Substitutions in a minibinder against a PilZ domain protein

The starting design is a helical minibinder of 93 residues, set against a PilZ domain-containing protein from Myxococcia.

Target: MPIRKEKWTLLQVPVTLEASRATHRLASIFVSPGGVFVPGSLVLEAGQPVVVRFAVDGRAIVAHTEVRRALSLDEAAARGVDPSTAGVELRLVRMEGDGSQVLAEHIRKVIMESGGPDG

Starting design: SELERLTRELIRLMRRNVGGGPDPAAERTLDRMAAAARSPLERRFVATLKSLQHNFYAQYPDAGPGFEAQARQLIRAIEANFALFREEARRRQ

Modelled complex:
Amino acid sequence: MPIRKEKWTLLQVPVTLEASRATHRLASIFVSPGGVFVPGSLVLEAGQPVVVRFAVDGRAIVAHTEVRRALSLDEAAARGVDPSTAGVELRLVRMEGDGSQVLAEHIRKVIMESGGPDG
Amino acid sequence: SELERLTRELIRLMRRNVGGGPDPAAERTLDRMAAAARSPLERRFVATLKSLQHNFYAQYPDAGPGFEAQARQLIRAIEANFALFREEARRRQ
Repeated sequence: MPIRKEKWTLLQVPVTLEASRATHRLASIFVSPGGVFVPGSLVLEAGQPVVVRFAVDGRAIVAHTEVRRALSLDEAAARGVDPSTAGVELRLVRMEGDGSQVLAEHIRKVIMESGGPDG
Repeated sequence: SELERLTRELIRLMRRNVGGGPDPAAERTLDRMAAAARSPLERRFVATLKSLQHNFYAQYPDAGPGFEAQARQLIRAIEANFALFREEARRRQ
């Protein structure tokens, strides 16, 4: 599935993704105020709770999410869709502490830094 | 390995075209990487990179003033995924 209409921000940081019986290490994710998109071929099911851990500007973020939709590499192949669409969209359920404010501030900084030349 | 060589070439190509938007040469290199991938670990690595590139450009269909900064983040994400892949490959030997 392509990224939804939300404006995603690519976040290149070490990420730990905890799904009930497994922990996954990631090198990047896409984030928005309402969600996380994990590119790749993780096998997760809709509705499954997932904890996402990473740091932004040295401050820890712990996001409690649930899988909104997932398409694994094997599922893409079985459906005949482009494997580059594989990924997991996570709906934000809650953030620990002030994580939402921390993340929103970082997203705003990234957007401002990517503004035009008159900045 | 051939996959690692192609990954380094991909990074070089993307760095030279950082402001240019989607690059057919980078896409062809990703396809060659997919053909070179043997193990499940290698196939997952390539799928992650293809998904990352596809989803990035889906939200930036037109290059604009902020595009270059975001494209540099994409290159860093590819580099970090490559490092993680190499670390995991060593652990499994």

Binder helix 3 lies against the target's W8, F30, F37 and P39, with its S51 hydrogen bonding to the target backbone at G40 and A86. Helix 4 covers the target's strand residues L10, Q12, R25, L26 and S28. Every structure and binding effect here is computed rather than measured. Each step alters the parent, the best binder so far.

What do A80->L and E87->A, both in helix 4, do together?

Prediction: They are expected to hurt badly. In the parent, A80 rests on target Q12 and E87 forms a salt bridge with target R25. The variant cannot be placed reliably, so crowding by leucine is only a possible cause.

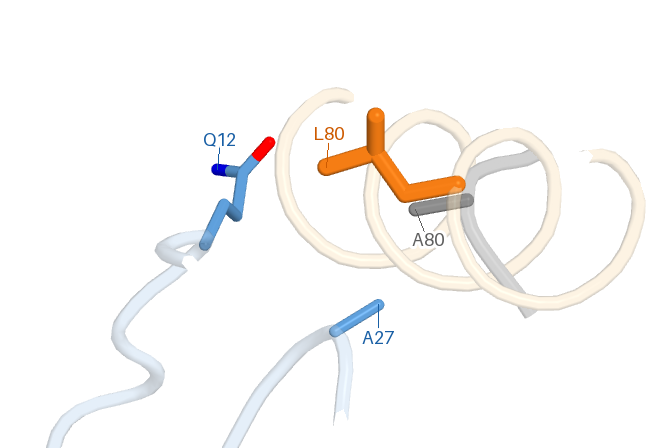
A80->L near target Q12 and A27, with the old side chain gray, the new one orange and the target's residues blue. Only one of the repeated predictions is pictured each time, with dashes for its possible hydrogen bonds; the discussion ignores those that don't recur across predictions.

How does K50->P in helix 3 fare with A69->S in helix 4?

Prediction: The pair greatly underperforms in silico. The original residues only graze the target, K50 at S84 and A69 at E113 and S114, yet no dependable binding arrangement emerges. Proline may disrupt helix 3, although its effect is not isolated.

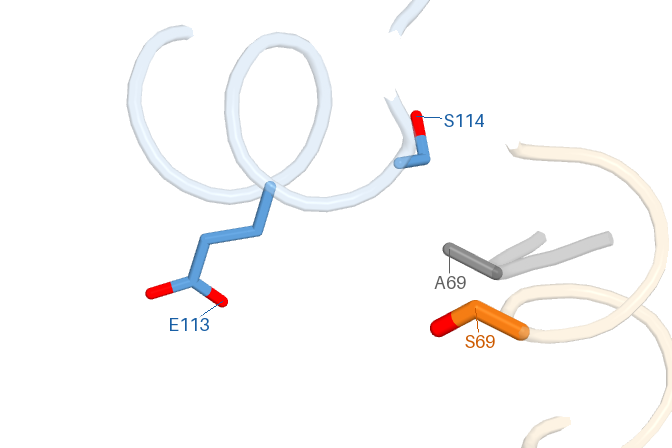
A69->S beside target E113 and S114.

What follows from G66->D in helix 4?

Prediction: Performance is essentially unchanged in silico, and the parent stays. Glycine skims target S114 and G115, and aspartate skims only S114, suggesting a peripheral position.

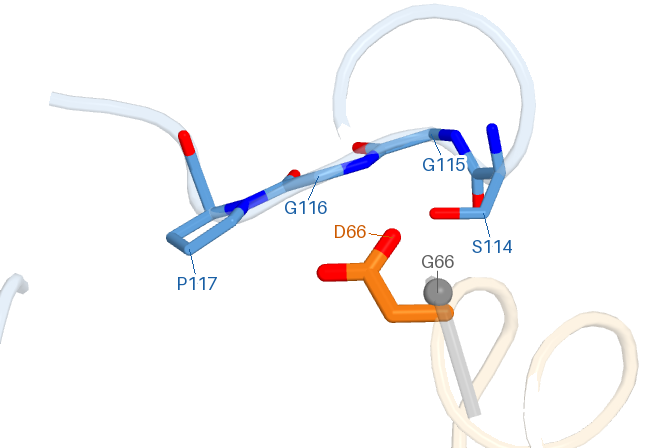
G66->D with target S114, G115, G116 and P117.

Suppose H54->S in helix 3 accompanies N81->F in helix 4?

Prediction: This step is expected to hurt. The binder sits differently: position 54 leaves target S84 and T85 to hydrogen bond with S28, while position 81 gives up its bond to target S28 and lies against P83 and S84. Either substitution could drive the rearrangement.

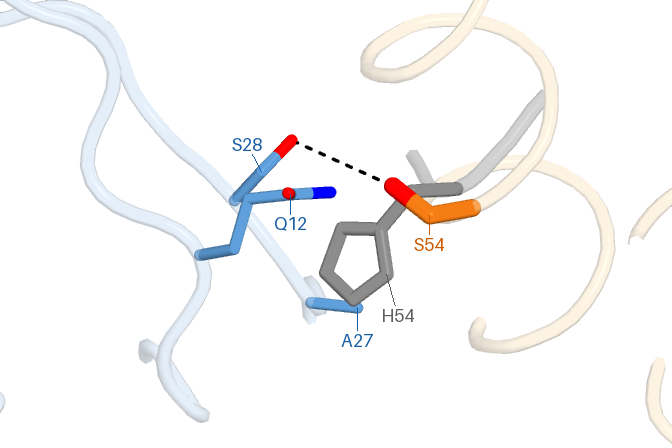
H54->S near target Q12, A27 and S28, with the old binder laid onto the new pose.

What happens with L52->R in helix 3 and L84->A in helix 4?

Prediction: The variant underperforms severely in silico and finds no convincing placement. The parent's L52 nestles against target F30 and P39, and its L84 against target R25 and L26. Burying a charge and shortening a hydrophobic side chain could each be costly.

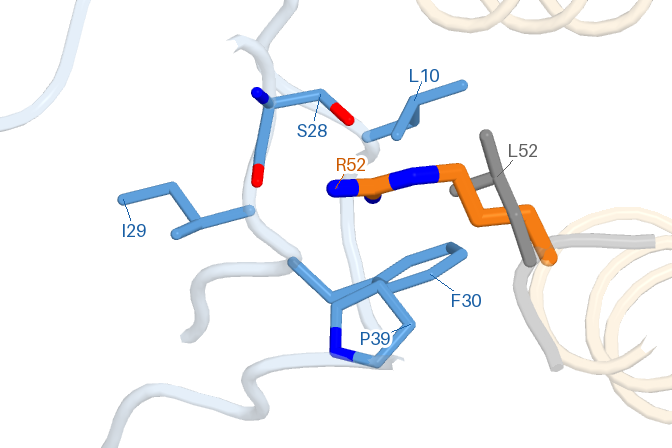
L52->R near target L10, F30 and P39, with the variant laid onto the parent's pose.

How about N55->V in helix 3 with A77->Y in helix 4?

Prediction: These are expected to hurt greatly. N55 originally meets target F30 and F37, and A77 meets target L10 and Q12; the variant's position is uncertain. Tyrosine may be too bulky, or beta-branched valine may suit the helix poorly.

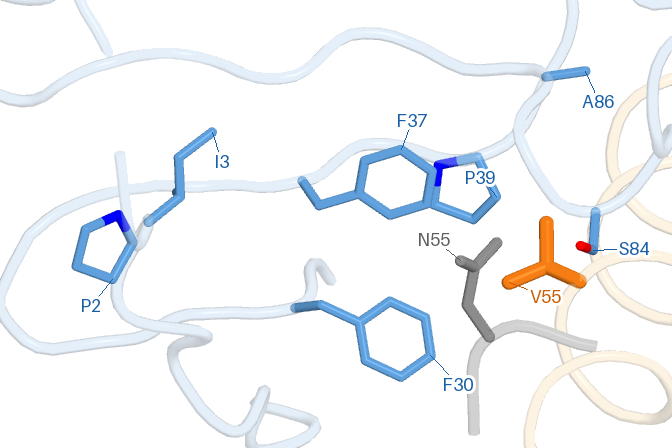
N55->V among target I3, F30, F37 and P39.

What does Q59->I in helix 3 do alone?

Prediction: It outperforms the parent in silico and is carried forward. Glutamine touches target W8 and hydrogen bonds to its backbone. Isoleucine gives up that bond but reaches target I3, W8 and F30, suggesting that this aromatic patch rewards hydrophobic packing. Binder Q73 also gains a hydrogen bond to the backbone of target Q12.

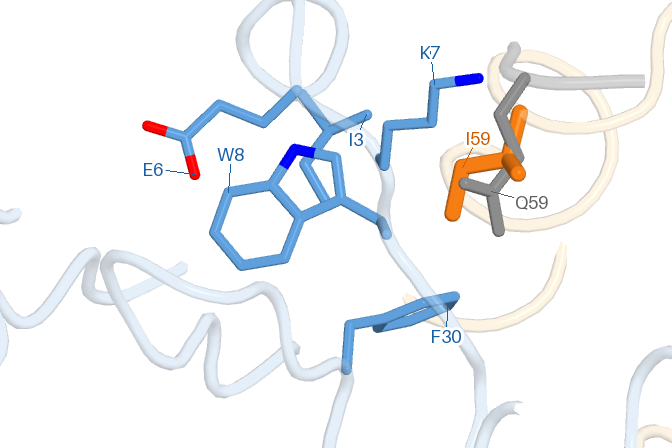
Q59->I with target I3, W8 and F30.

What comes of H54->A and N55->M, neighbors in helix 3?

Prediction: The pair is expected to help, and both join the parent. Alanine keeps histidine's contact with target S84. Methionine loses asparagine's packing and backbone hydrogen bond at target I3, but adds W8 to F30 and F37. Its flexible, nonpolar chain plausibly suits these rings, though the gain belongs to the pair.

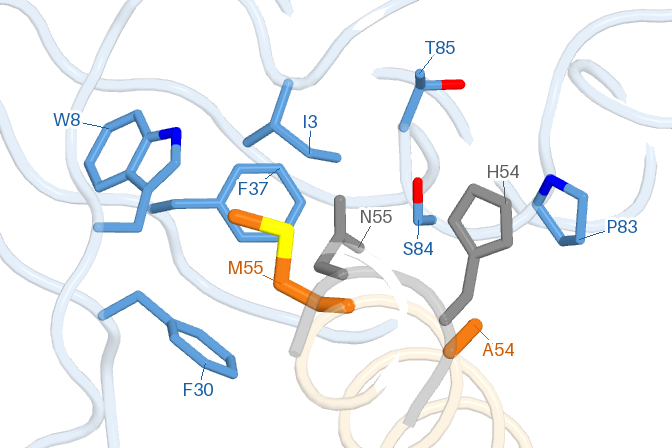
N55->M and H54->A with target W8, F30, F37 and S84.

How do A58->K in helix 3 and Q73->V in helix 4 compare with the parent?

Prediction: Together they outperform it in silico, and both are kept. Position 58 only brushes target S84, before and after. Valine settles onto target L10, where glutamine merely grazed L10 and Q12, and binder L52 now reaches L10 too. Better coverage of that leucine may explain the shared gain.

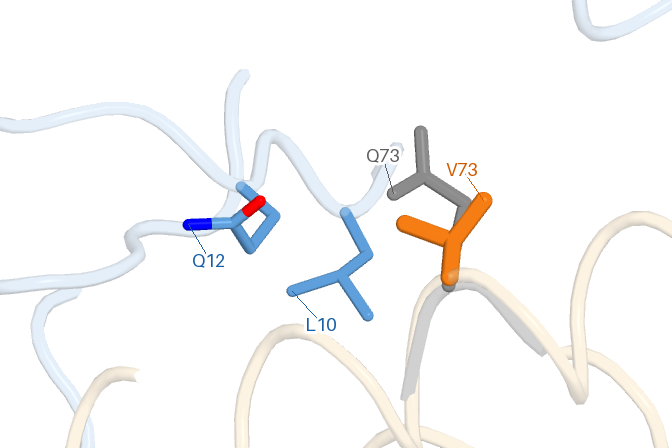
Q73->V beside target L10 and Q12.

What is the effect of E87->N in helix 4?

Prediction: It is expected to make little difference and is not adopted. The salt bridge to target R25 disappears, and asparagine finds no lasting partner, so the bridge appears dispensable. This casts suspicion on A80->L in the opening step.

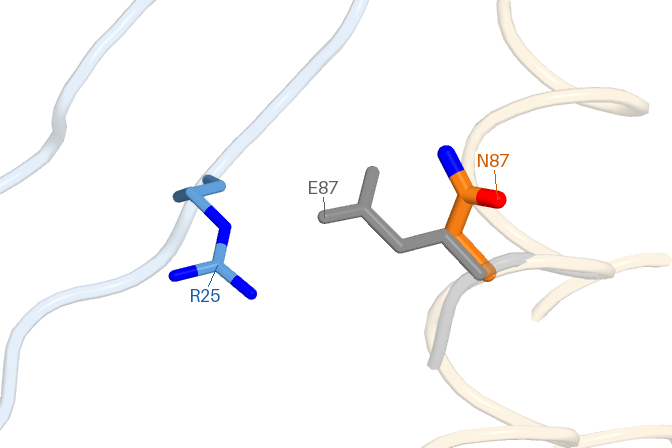
E87->N near target R25.

What about A47->S with L52->M, both in helix 3?

Prediction: The variant runs level in silico, so the parent stands. Serine keeps alanine's contact with target L73, adds G40 and hydrogen bonds to S41. Methionine covers target L10, F30 and P39 as leucine does, while binder Y60 loses target S114. The added bonds bring no evident net benefit.

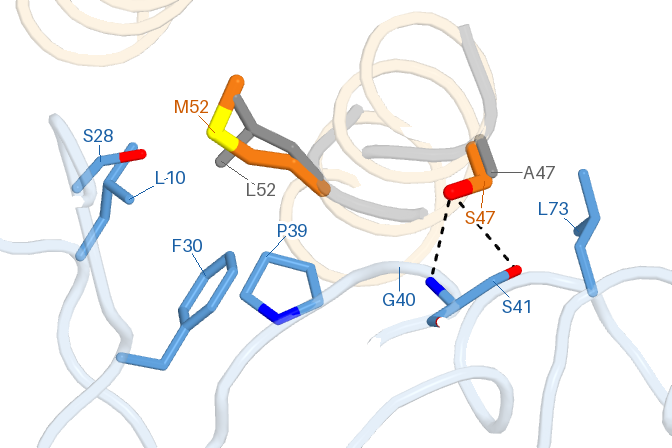
L52->M and A47->S with target L10, F30, P39, S41 and L73.

Where do F56->L in helix 3 and E88->K in helix 4 lead?

Prediction: They are expected to hurt. F56 lightly touches target L10 and F30, and leucine brushes only F30. Position 88 stays at the fringe of target R25, and binder Y60 loses target S114. These contacts explain little, though lost aromatic bulk or a positive charge near arginine might matter.

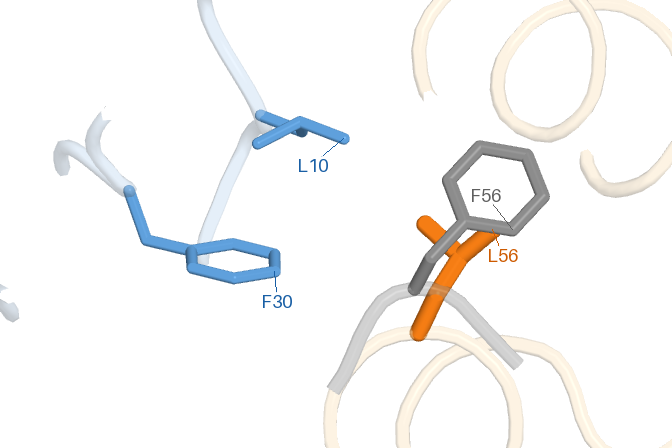
F56->L beside target L10 and F30.

How does helix 4 take A77->V and A80->R?

Prediction: This combination underperforms in silico. Both alanines lie against target Q12. Valine adds target L10 and S28, while arginine moves to target A27. Binder N81 loses its hydrogen bond to target S28, and binder L84 its contact with target R25, suggesting that larger side chains unsettle the helix's fit.

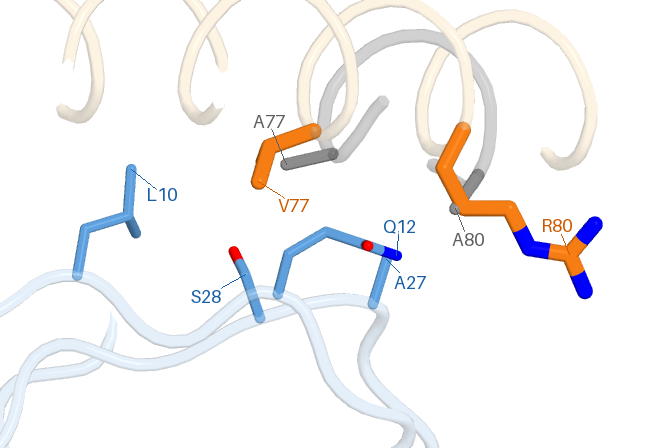
A77->V and A80->R with target L10, Q12, A27 and S28.

What if Y60->W, in a loop, accompanies A77->N in helix 4?

Prediction: The step is expected to hurt. Tryptophan fails to hold tyrosine's contact with target S114. Asparagine keeps target Q12, adds L10 and hydrogen bonds to S28, and binder K58 gains a salt bridge to target D82. However, binder S51, M55 and L74 each lose some packing, which may outweigh these additions.

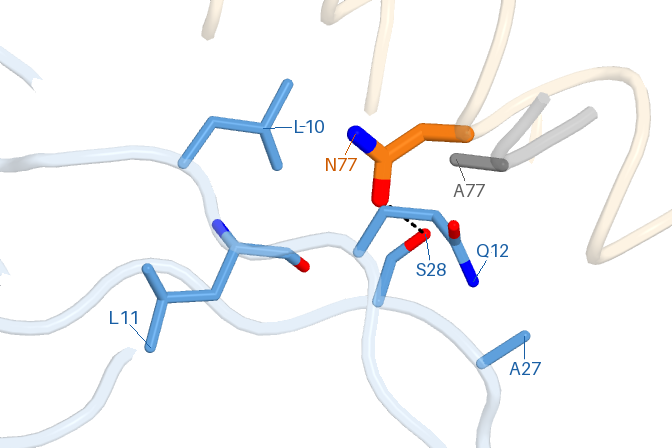
A77->N among target L10, Q12 and S28.

How does R91->L in helix 4 perform?

Prediction: It roughly matches the parent in silico and is not retained. Leucine removes a positive charge near target R25 and makes no persistent contact, so that repulsion seems to cost little.

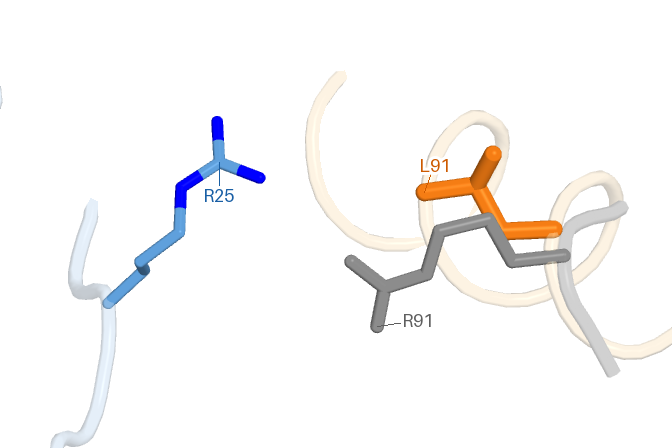
R91->L near target R25.

What does I59->L in helix 3 change?

Prediction: It is expected neither to help nor to hurt appreciably, and isoleucine stays. Both isomers lie against target W8 and F30, suggesting that hydrophobic bulk matters more here than branching.

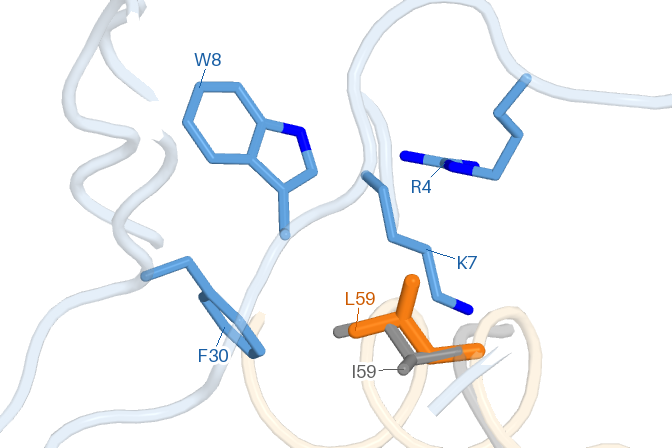
I59->L with target W8 and F30.

The best design overall carries H54->A, N55->M, A58->K, Q59->I and Q73->V. It far outperforms the starting design in silico, and its interface is predicted with confidence.

Final design: SELERLTRELIRLMRRNVGGGPDPAAERTLDRMAAAARSPLERRFVATLKSLQAMFYKIYPDAGPGFEAQARVLIRAIEANFALFREEARRRQ

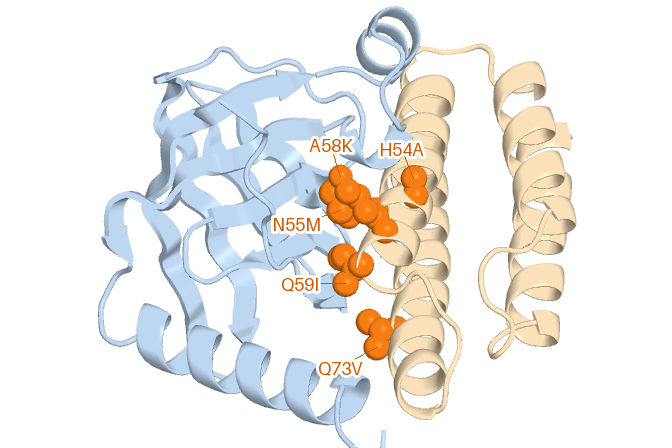
The whole final complex, with the target pale blue, the binder pale orange and the side chains that differ from the start as orange spheres.

The predictions favor hydrophobic side chains over the target's W8, L10, F30, F37 and P39. On the binder, that means leucine or methionine at 52, methionine at 55, isoleucine or leucine at 59, and valine at 73 beside L74. Only the gain at 59 is isolated. Around this core, the best design keeps S51 bonded to the target backbone, N81 bonded to target S28, and L84 against target R25 and L26. The charges at binder positions 87 and 91 each appear optional.

The predictions also favor alanine at binder positions 77 and 80, facing target Q12: every larger residue tried there underperforms, although always alongside another substitution. On similarly paired evidence, they argue against proline within helix 3, a charge at 52, and replacing the binder's F56, Y60, N81 or L84.